Scientist: The target is excinuclease ABC subunit B from Flavobacteriia, possibly just one domain of it: MNSHQEKISLLSEMIAFAIIDCELHDREYDFLLSISEELEIEKKIFLDLFNKRNELVIIKDEFSRIIHFYRLALLMHCDGILHKKEKTAIHEMGITMGLNPFAMKRILKLMEESPKKIIAPEKLICAFQEQLN

The starting binder is this nanobody: EVQVVESGGGLVQPGGSLRLSCAASGFTNDDIVLNIAWYRQAPGNQHERVAIIVNNGKTNYPDSVKGRFTISRDNAKNTGYLQMNSLKSEDTAVYYCARRVIEFDKGRLVDYWGQGTQVTVSS

Here is the predicted structure of the unmutated complex.
């Protein structure tokens, strides 16, 4: 279970990712809002994250980092248009979190093959448990 | 009531400069102004975004104006600016200021537009 500060750090990173090209689309905002509610973050705190950069906290739990990567990938797919800048950014963010580059590539491929860009938690776990390369 | 008002348009010769201003009022303390953007539209053309600045200071410009136009903002005055240099005849258009806002009470994104200001580049 993530601490409140960890949850804020995750959401703050998602917001920064969503506005990387200076645009925030309605579906991206709705997704961010739904995640804020899932994480039980107060509405005022959520909105304030759009105005300020909070201190980023290292997420120690690997499963939490995998879920974070998956949420970023869902956010990237929100409008059905994949931007090169987002593809580069999500890869860099995953590397910074210490995630296996080949596992990340496999997850993104599995999502592209899924009709709704949703994959089961078991497939997330399997992708990161697979052998090298 | 939220109001967005442009100013600074006019007639200028090719190679000249203009500075547009975008003043806004009526937002509550809980509302989040995400960005200020400038769009232009010439007759028969689609709207084109020519500059955007987000509240963290990041900016973006299309190639058609990059290096010639500069967007900035003054948060204390709730005002955005578009400095337009090395103007060309193809820059002739009505210029609109837009602000994308997250309204606390509605929980949704809302765009506020000004009425537009004419910029004419002609010898």
């Amino acid at each position: 279970m993530n601490s409140h500060q960890e949850k804020i750090s995750l959401l703050s990173e998602m917001i920064a990712f969503a506005i990387i090209d200076c645009e925030l689309h309605d579906r991206e905002y709705d997704f961010l809002l739904s995640i804020s509610e899932e994480l039980e973050i107060e509405k005022k705190i959520f909105l304030d994250l759009f105005n300020k950069r909070n201190e980023l906290v290292i997420i120690k739990d690997e499963f939490s980092r995998i879920i974070h990567f998956y949420r970023l990938a869902l956010l990237m797919h929100c409008d059905g248009i994949l931007h090169k800048k987002e593809k580069t950014a999500i890869h860099e963010m995953g590397i910074t979190m210490g995630l296996n580059p080949f596992a990340m590539k496999r997850i993104l491929k599995l999502m592209e093959e899924s009709p709704k860009k949703i994959i089961a938690p078991e497939k997330l776990i399997c992708a990161f448990q697979e052998q090298l390369n | 009531e939220v109001q967005v008002v442009e100013s600074g348009g006019g007639l200028v010769q090719p190679g000249g400069s203009l500075r547009l201003s975008c003043a806004a009022s009526g937002f509550t303390n809980d509302d989040i102004v995400l960005n200020i953007a400038w769009y232009r539209q010439a007759p028969g053309n689609q709207h084109e975004r020519v500059a955007i600045i987000v509240n963290n200071g990041k900016t973006n410009y299309p190639d058609s104006v990059k290096g010639r136009f500069t967007i900035s903002r003054d948060n204390a005055k709730n005002t955005g600016y578009l400095q337009m240099n090395s103007l060309k005849s193809e820059d002739t258009a009505v210029y609109y200021c837009a602000r994308r806002v997250i309204e606390f009470d509605k929980g949704r994104l809302v765009d506020y537009w000004g009425q537009g200001t004419q910029v004419t580049v002609s010898s």

Where do they meet?

Colleague: The site centers on a target loop from I20 to H25, flanked by helical residues including Y29, K43, K44, L47, F50 and N51. All three of the binder's CDR loops take part, and its framework residue R49 forms a salt bridge with target E23. Numbering is sequential along each chain, not an antibody scheme. The structures, and every verdict on whether an edit strengthens, weakens or maintains binding, are computed rather than measured.

Scientist: The first round is D105L in CDR3, where the aspartate only grazes target K43. What happens?

Colleague: The variant is predicted to bind far worse, with no reliable placement on the target. So faint a contact doesn't explain the loss, though aspartate may help CDR3 turn properly. The start remains our working design, the best so far and the base for each new edit.

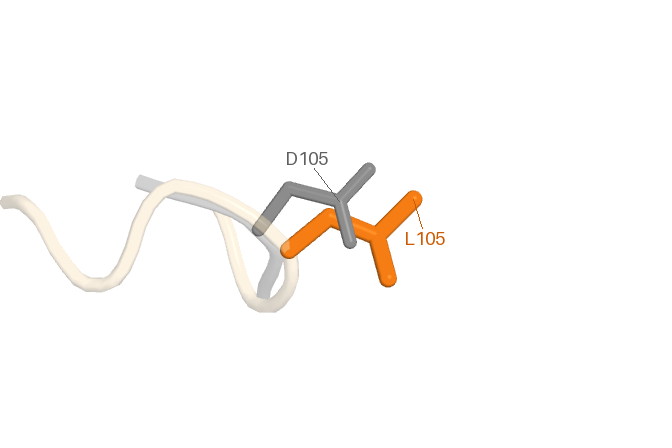
D105L is shown with the old side chain gray and the new one orange; target residues, blue in close-ups, are too distant to appear here. These views use one predicted model apiece and draw its polar contacts as dashes; the discussion ignores those that don't recur across predictions.

Scientist: R100 in CDR3 hydrogen-bonds to the backbone of target L24. How does R100H fare?

Colleague: Predicted binding is much worse, and no trustworthy complex emerges, so arginine stays. Histidine is shorter, stiffer and mostly uncharged, so it probably cannot reach the target loop as a long, positive side chain can.

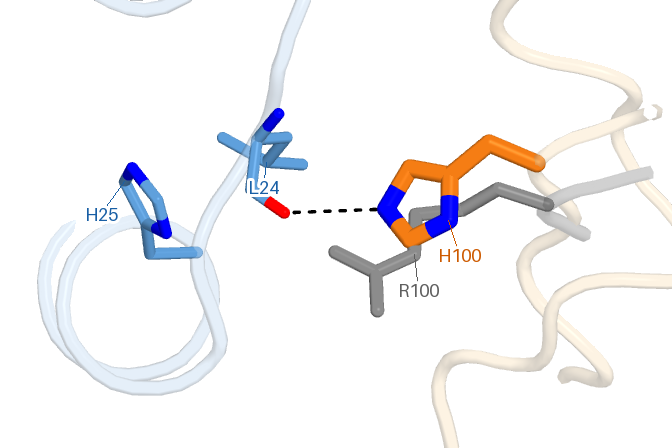
R100H is shown beside target L24 and H25.

Scientist: What about N60S in CDR2? The asparagine brushes target D21 and C22.

Colleague: It is predicted to bind about as well, and the working design keeps N60. Serine still brushes target C22. Either small polar residue seems adequate at this edge of the interface.

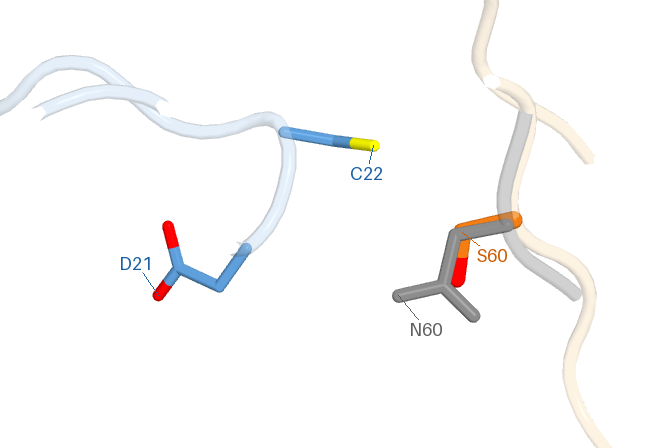
N60S is shown with target D21 and C22.

Scientist: Next is N55Y/I102F. N55 in CDR2 hydrogen-bonds to target N51 and the backbone of target F50, while I102 in CDR3 rests against target Y29, L47 and F50.

Colleague: The pair is predicted to bind far worse and is dropped. It has no dependable pose to inspect. Either aromatic ring could crowd a closely fitted spot, but this round cannot separate their effects.

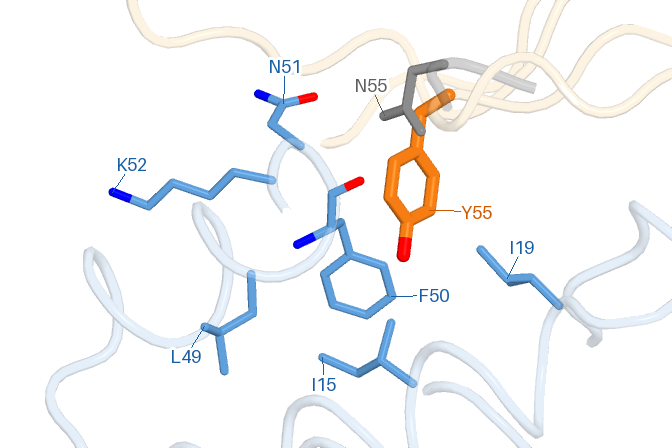
N55Y, with the variant laid onto the earlier design's pose, is shown among target I15, I19 and L49 to K52.

Scientist: And N55R alone, replacing that same partner of target F50 and N51?

Colleague: That is also predicted to bind far worse, so N55 stays. The binder finds no convincing position. Arginine can donate hydrogen bonds, but it is probably too long for a place where a compact amide meets the target backbone.

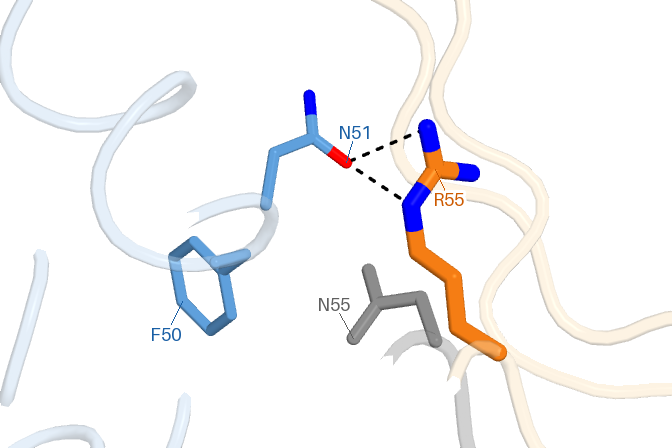
N55R is shown next to target F50 and N51.

Scientist: F104 in CDR3 lies against target K43, K44 and L47, and its backbone hydrogen-bonds to that K43. What does F104I do?

Colleague: Binding is predicted to be much worse, and the edit is set aside. Without a reliable pose I can only infer why. Isoleucine is hydrophobic too, but lacks the broad, flat face that a ring lays over leucine and the hydrocarbon stems of lysines.

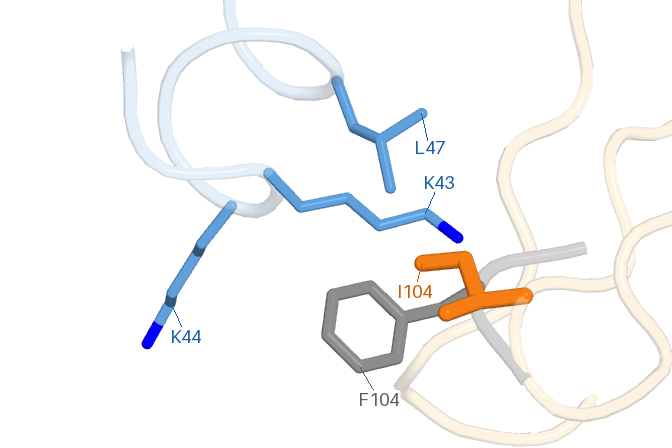
F104I is shown with target K43, K44 and L47.

Scientist: Now N29S/R100K. N29 in CDR1 only skims target K44, and R100 has its bond to the target L24 backbone.

Colleague: This variant is predicted to bind better, and both edits enter the working design. S29 has no lasting target contact, K100 lies against target L24, and binder N35 gains a hydrogen bond to the backbone of target C22. Lysine keeps the charge and much of the reach with a slimmer tip, which may let the target loop settle closer. Still, neither edit can be credited alone.

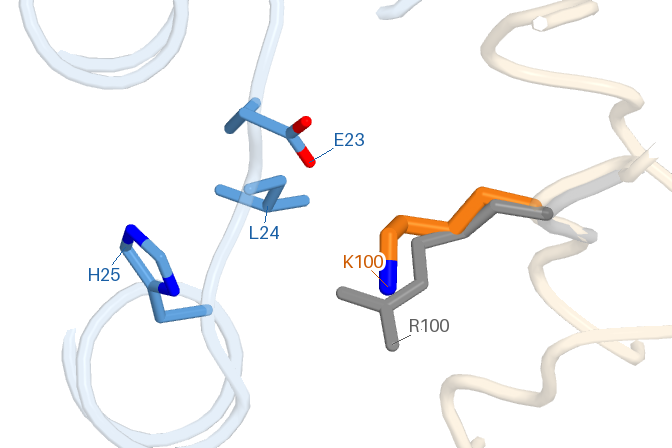
R100K is shown beside target E23, L24 and H25.

Scientist: K106 in CDR3 makes no persistent contact with the target. What comes of K106T?

Colleague: The prediction is better binding, so T106 is carried forward. Threonine only grazes target K43, but the backbone of neighboring binder D105 now hydrogen-bonds to that residue. Removing a positive charge near target K43 and K44 may ease repulsion and let CDR3 approach.

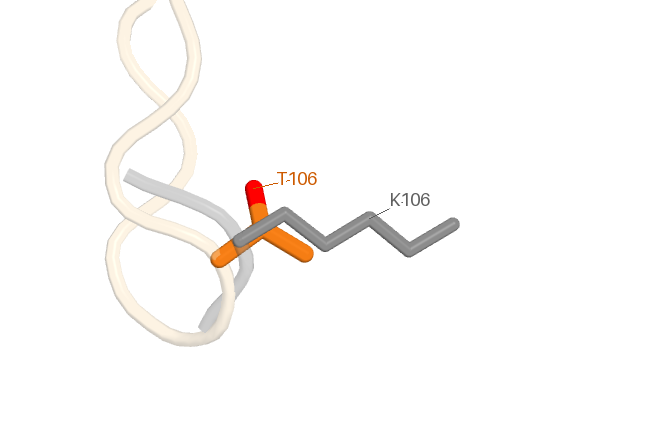
K106T is shown with no target residue near enough to draw.

Scientist: How about T59V in CDR2, where threonine lightly touches target C22?

Colleague: Predicted binding is essentially unchanged, and T59 stays. Valine has no stable target contact. Elsewhere, binder D30 regains a salt bridge to target K44 that it had at the start, while binder D105 loses its bond to target K43. Those shifts may offset each other, and position 59 itself seems to contribute little.

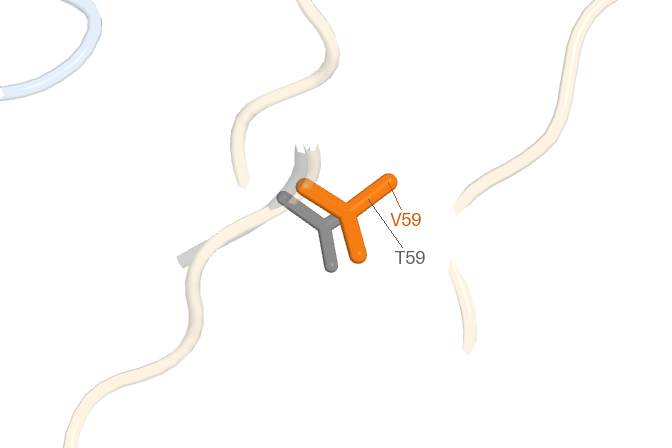
T59V is shown without target residues, as none lies close by.

Scientist: In the working design, N55 hydrogen-bonds to the backbone of target F50. What happens with N55H?

Colleague: It is predicted to bind worse and isn't kept. Histidine preserves that bond and adds packing against target F50 and N51, so the contacts alone don't explain the decline. Perhaps the ring fits less comfortably than the smaller amide, as the other replacements here also suggest.

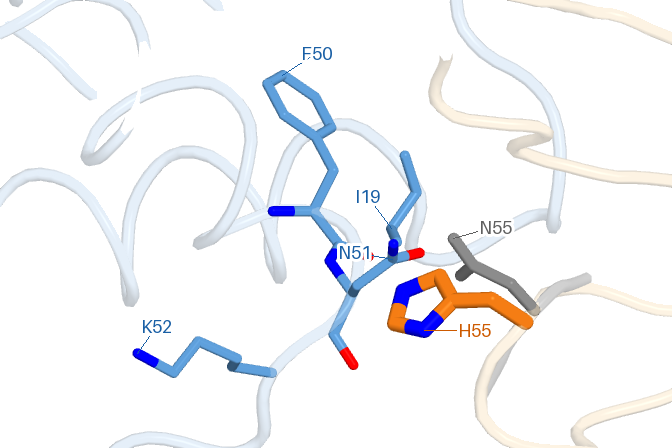
N55H is shown among target I19, F50, N51 and K52.

Scientist: And F104W? The phenylalanine now sits against target K44 and L47, with its backbone bonded to target K43.

Colleague: With tryptophan the nanobody is predicted to bind better, and W104 joins the working design. It covers target K44, L47 and D48, and its backbone bonds to target K44. Binder T106 takes over from D105 in making a backbone bond to target K43. Binder I32 gains contact with target F50, while binder I102 loses contact with target L47. The larger ring probably covers more of this helix. Together with the isoleucine result, that suggests aromatic surface matters more here than hydrophobicity alone.

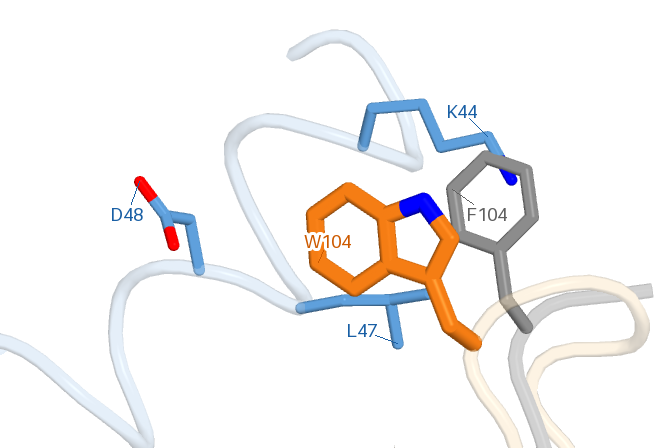
F104W is shown against target K44, L47 and D48.

Scientist: L34 in CDR1 leans on target L24. What does L34V change?

Colleague: Very little in predicted binding, so leucine remains. Valine still reaches target L24, and binder I32 picks up contact with target L47. A shorter aliphatic side chain appears sufficient.

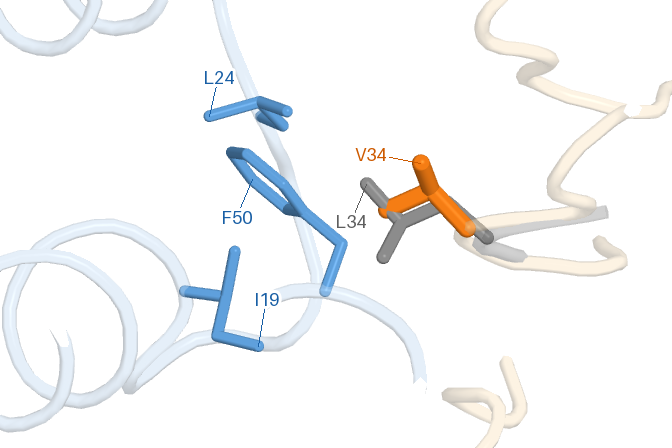
L34V is shown with target I19, L24 and F50.

Scientist: N56 in CDR2 has only a glancing contact with target I19. How does N56Q do?

Colleague: Worse binding is predicted, so N56 is retained. Glutamine hydrogen-bonds to the backbones of target L49 and K52 and rests against the latter. Binder N55 trades its bond to the target F50 backbone for one to N51, binder I32 shifts from target F50 to L47, and W104 loses its backbone bond to target K44. The longer side chain seems to win its own contacts by pulling other residues out of position.

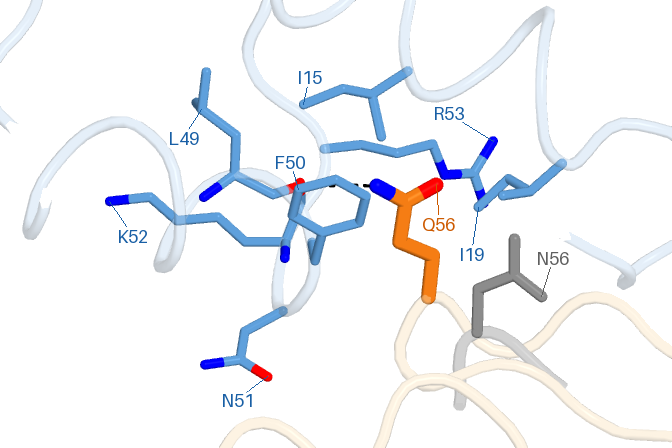
N56Q is shown among target I15, I19 and L49 to R53.

Scientist: K58 in CDR2 hydrogen-bonds to the backbone of target I20 and lies along target C22. What about K58N?

Colleague: It is predicted to bind about the same, and the working design keeps lysine. Asparagine loses the bond and only skims target C22. The lysine's contacts may be worth little, perhaps because water is an equally good partner for its tip.

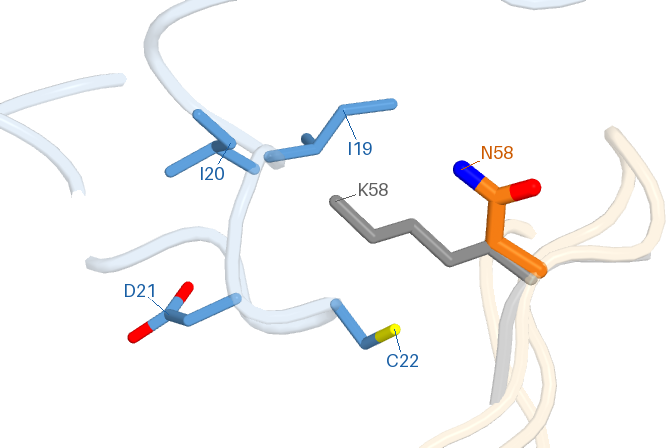
K58N is shown beside target I19, I20, D21 and C22.

Scientist: Consider N55L/K100N. N55 bonds to the target F50 backbone, and in the current model K100 both lies against target L24 and bonds to its backbone.

Colleague: This combination is predicted to bind far worse and is discarded. No credible pose results. Leucine's side chain cannot hydrogen-bond, and asparagine lacks lysine's reach and charge, so either edit or both could be responsible.

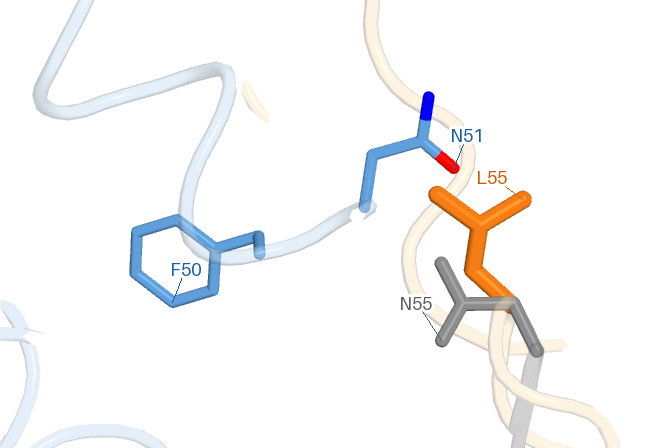
N55L is shown next to target F50 and N51.

Scientist: Which design comes out best overall?

Colleague: The one carrying N29S/R100K/F104W/K106T. It is predicted to bind far better than the start, with moderate confidence in the modelled interface. Its sequence is: EVQVVESGGGLVQPGGSLRLSCAASGFTSDDIVLNIAWYRQAPGNQHERVAIIVNNGKTNYPDSVKGRFTISRDNAKNTGYLQMNSLKSEDTAVYYCARKVIEWDTGRLVDYWGQGTQVTVSS

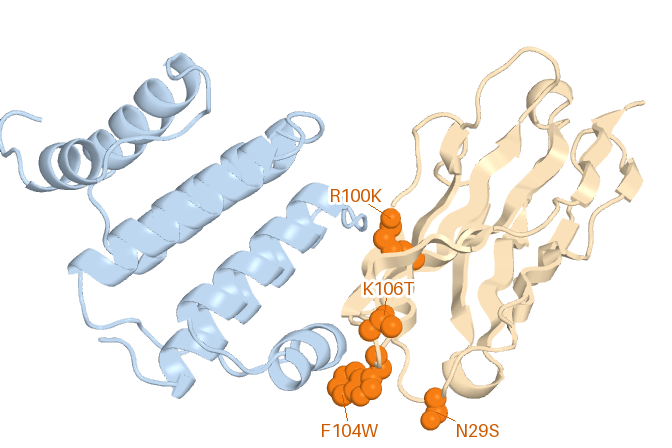
The whole final complex is shown with the target pale blue, the binder pale orange and the side chains that differ from the start as orange spheres.

Scientist: So what does this target want from a binder?

Colleague: The predictions favor a broad aromatic ring at binder position 104, over target K44, L47 and D48. They favor a compact asparagine at 55, bonded to the target F50 backbone, and a long, positive side chain at 100, reaching target L24. Near target K43, they prefer aspartate to leucine at binder position 105, and neutral threonine to lysine at 106.

Around these, binder I32, L34, I102 and L109 cover the target's hydrophobic L24, Y29 and F50. Binder N35, R49, I52 and V54 hold the target loop at C22 and E23. Most of those positions were never varied, so their preferences remain open, while 34, 58, 59 and 60 tolerate the modest edits tried.

The predictions argue against bulkier residues at 55, shorter ones at 100, losing the ring at 104, and lengthening 56, where new contacts appear to come at the expense of existing ones.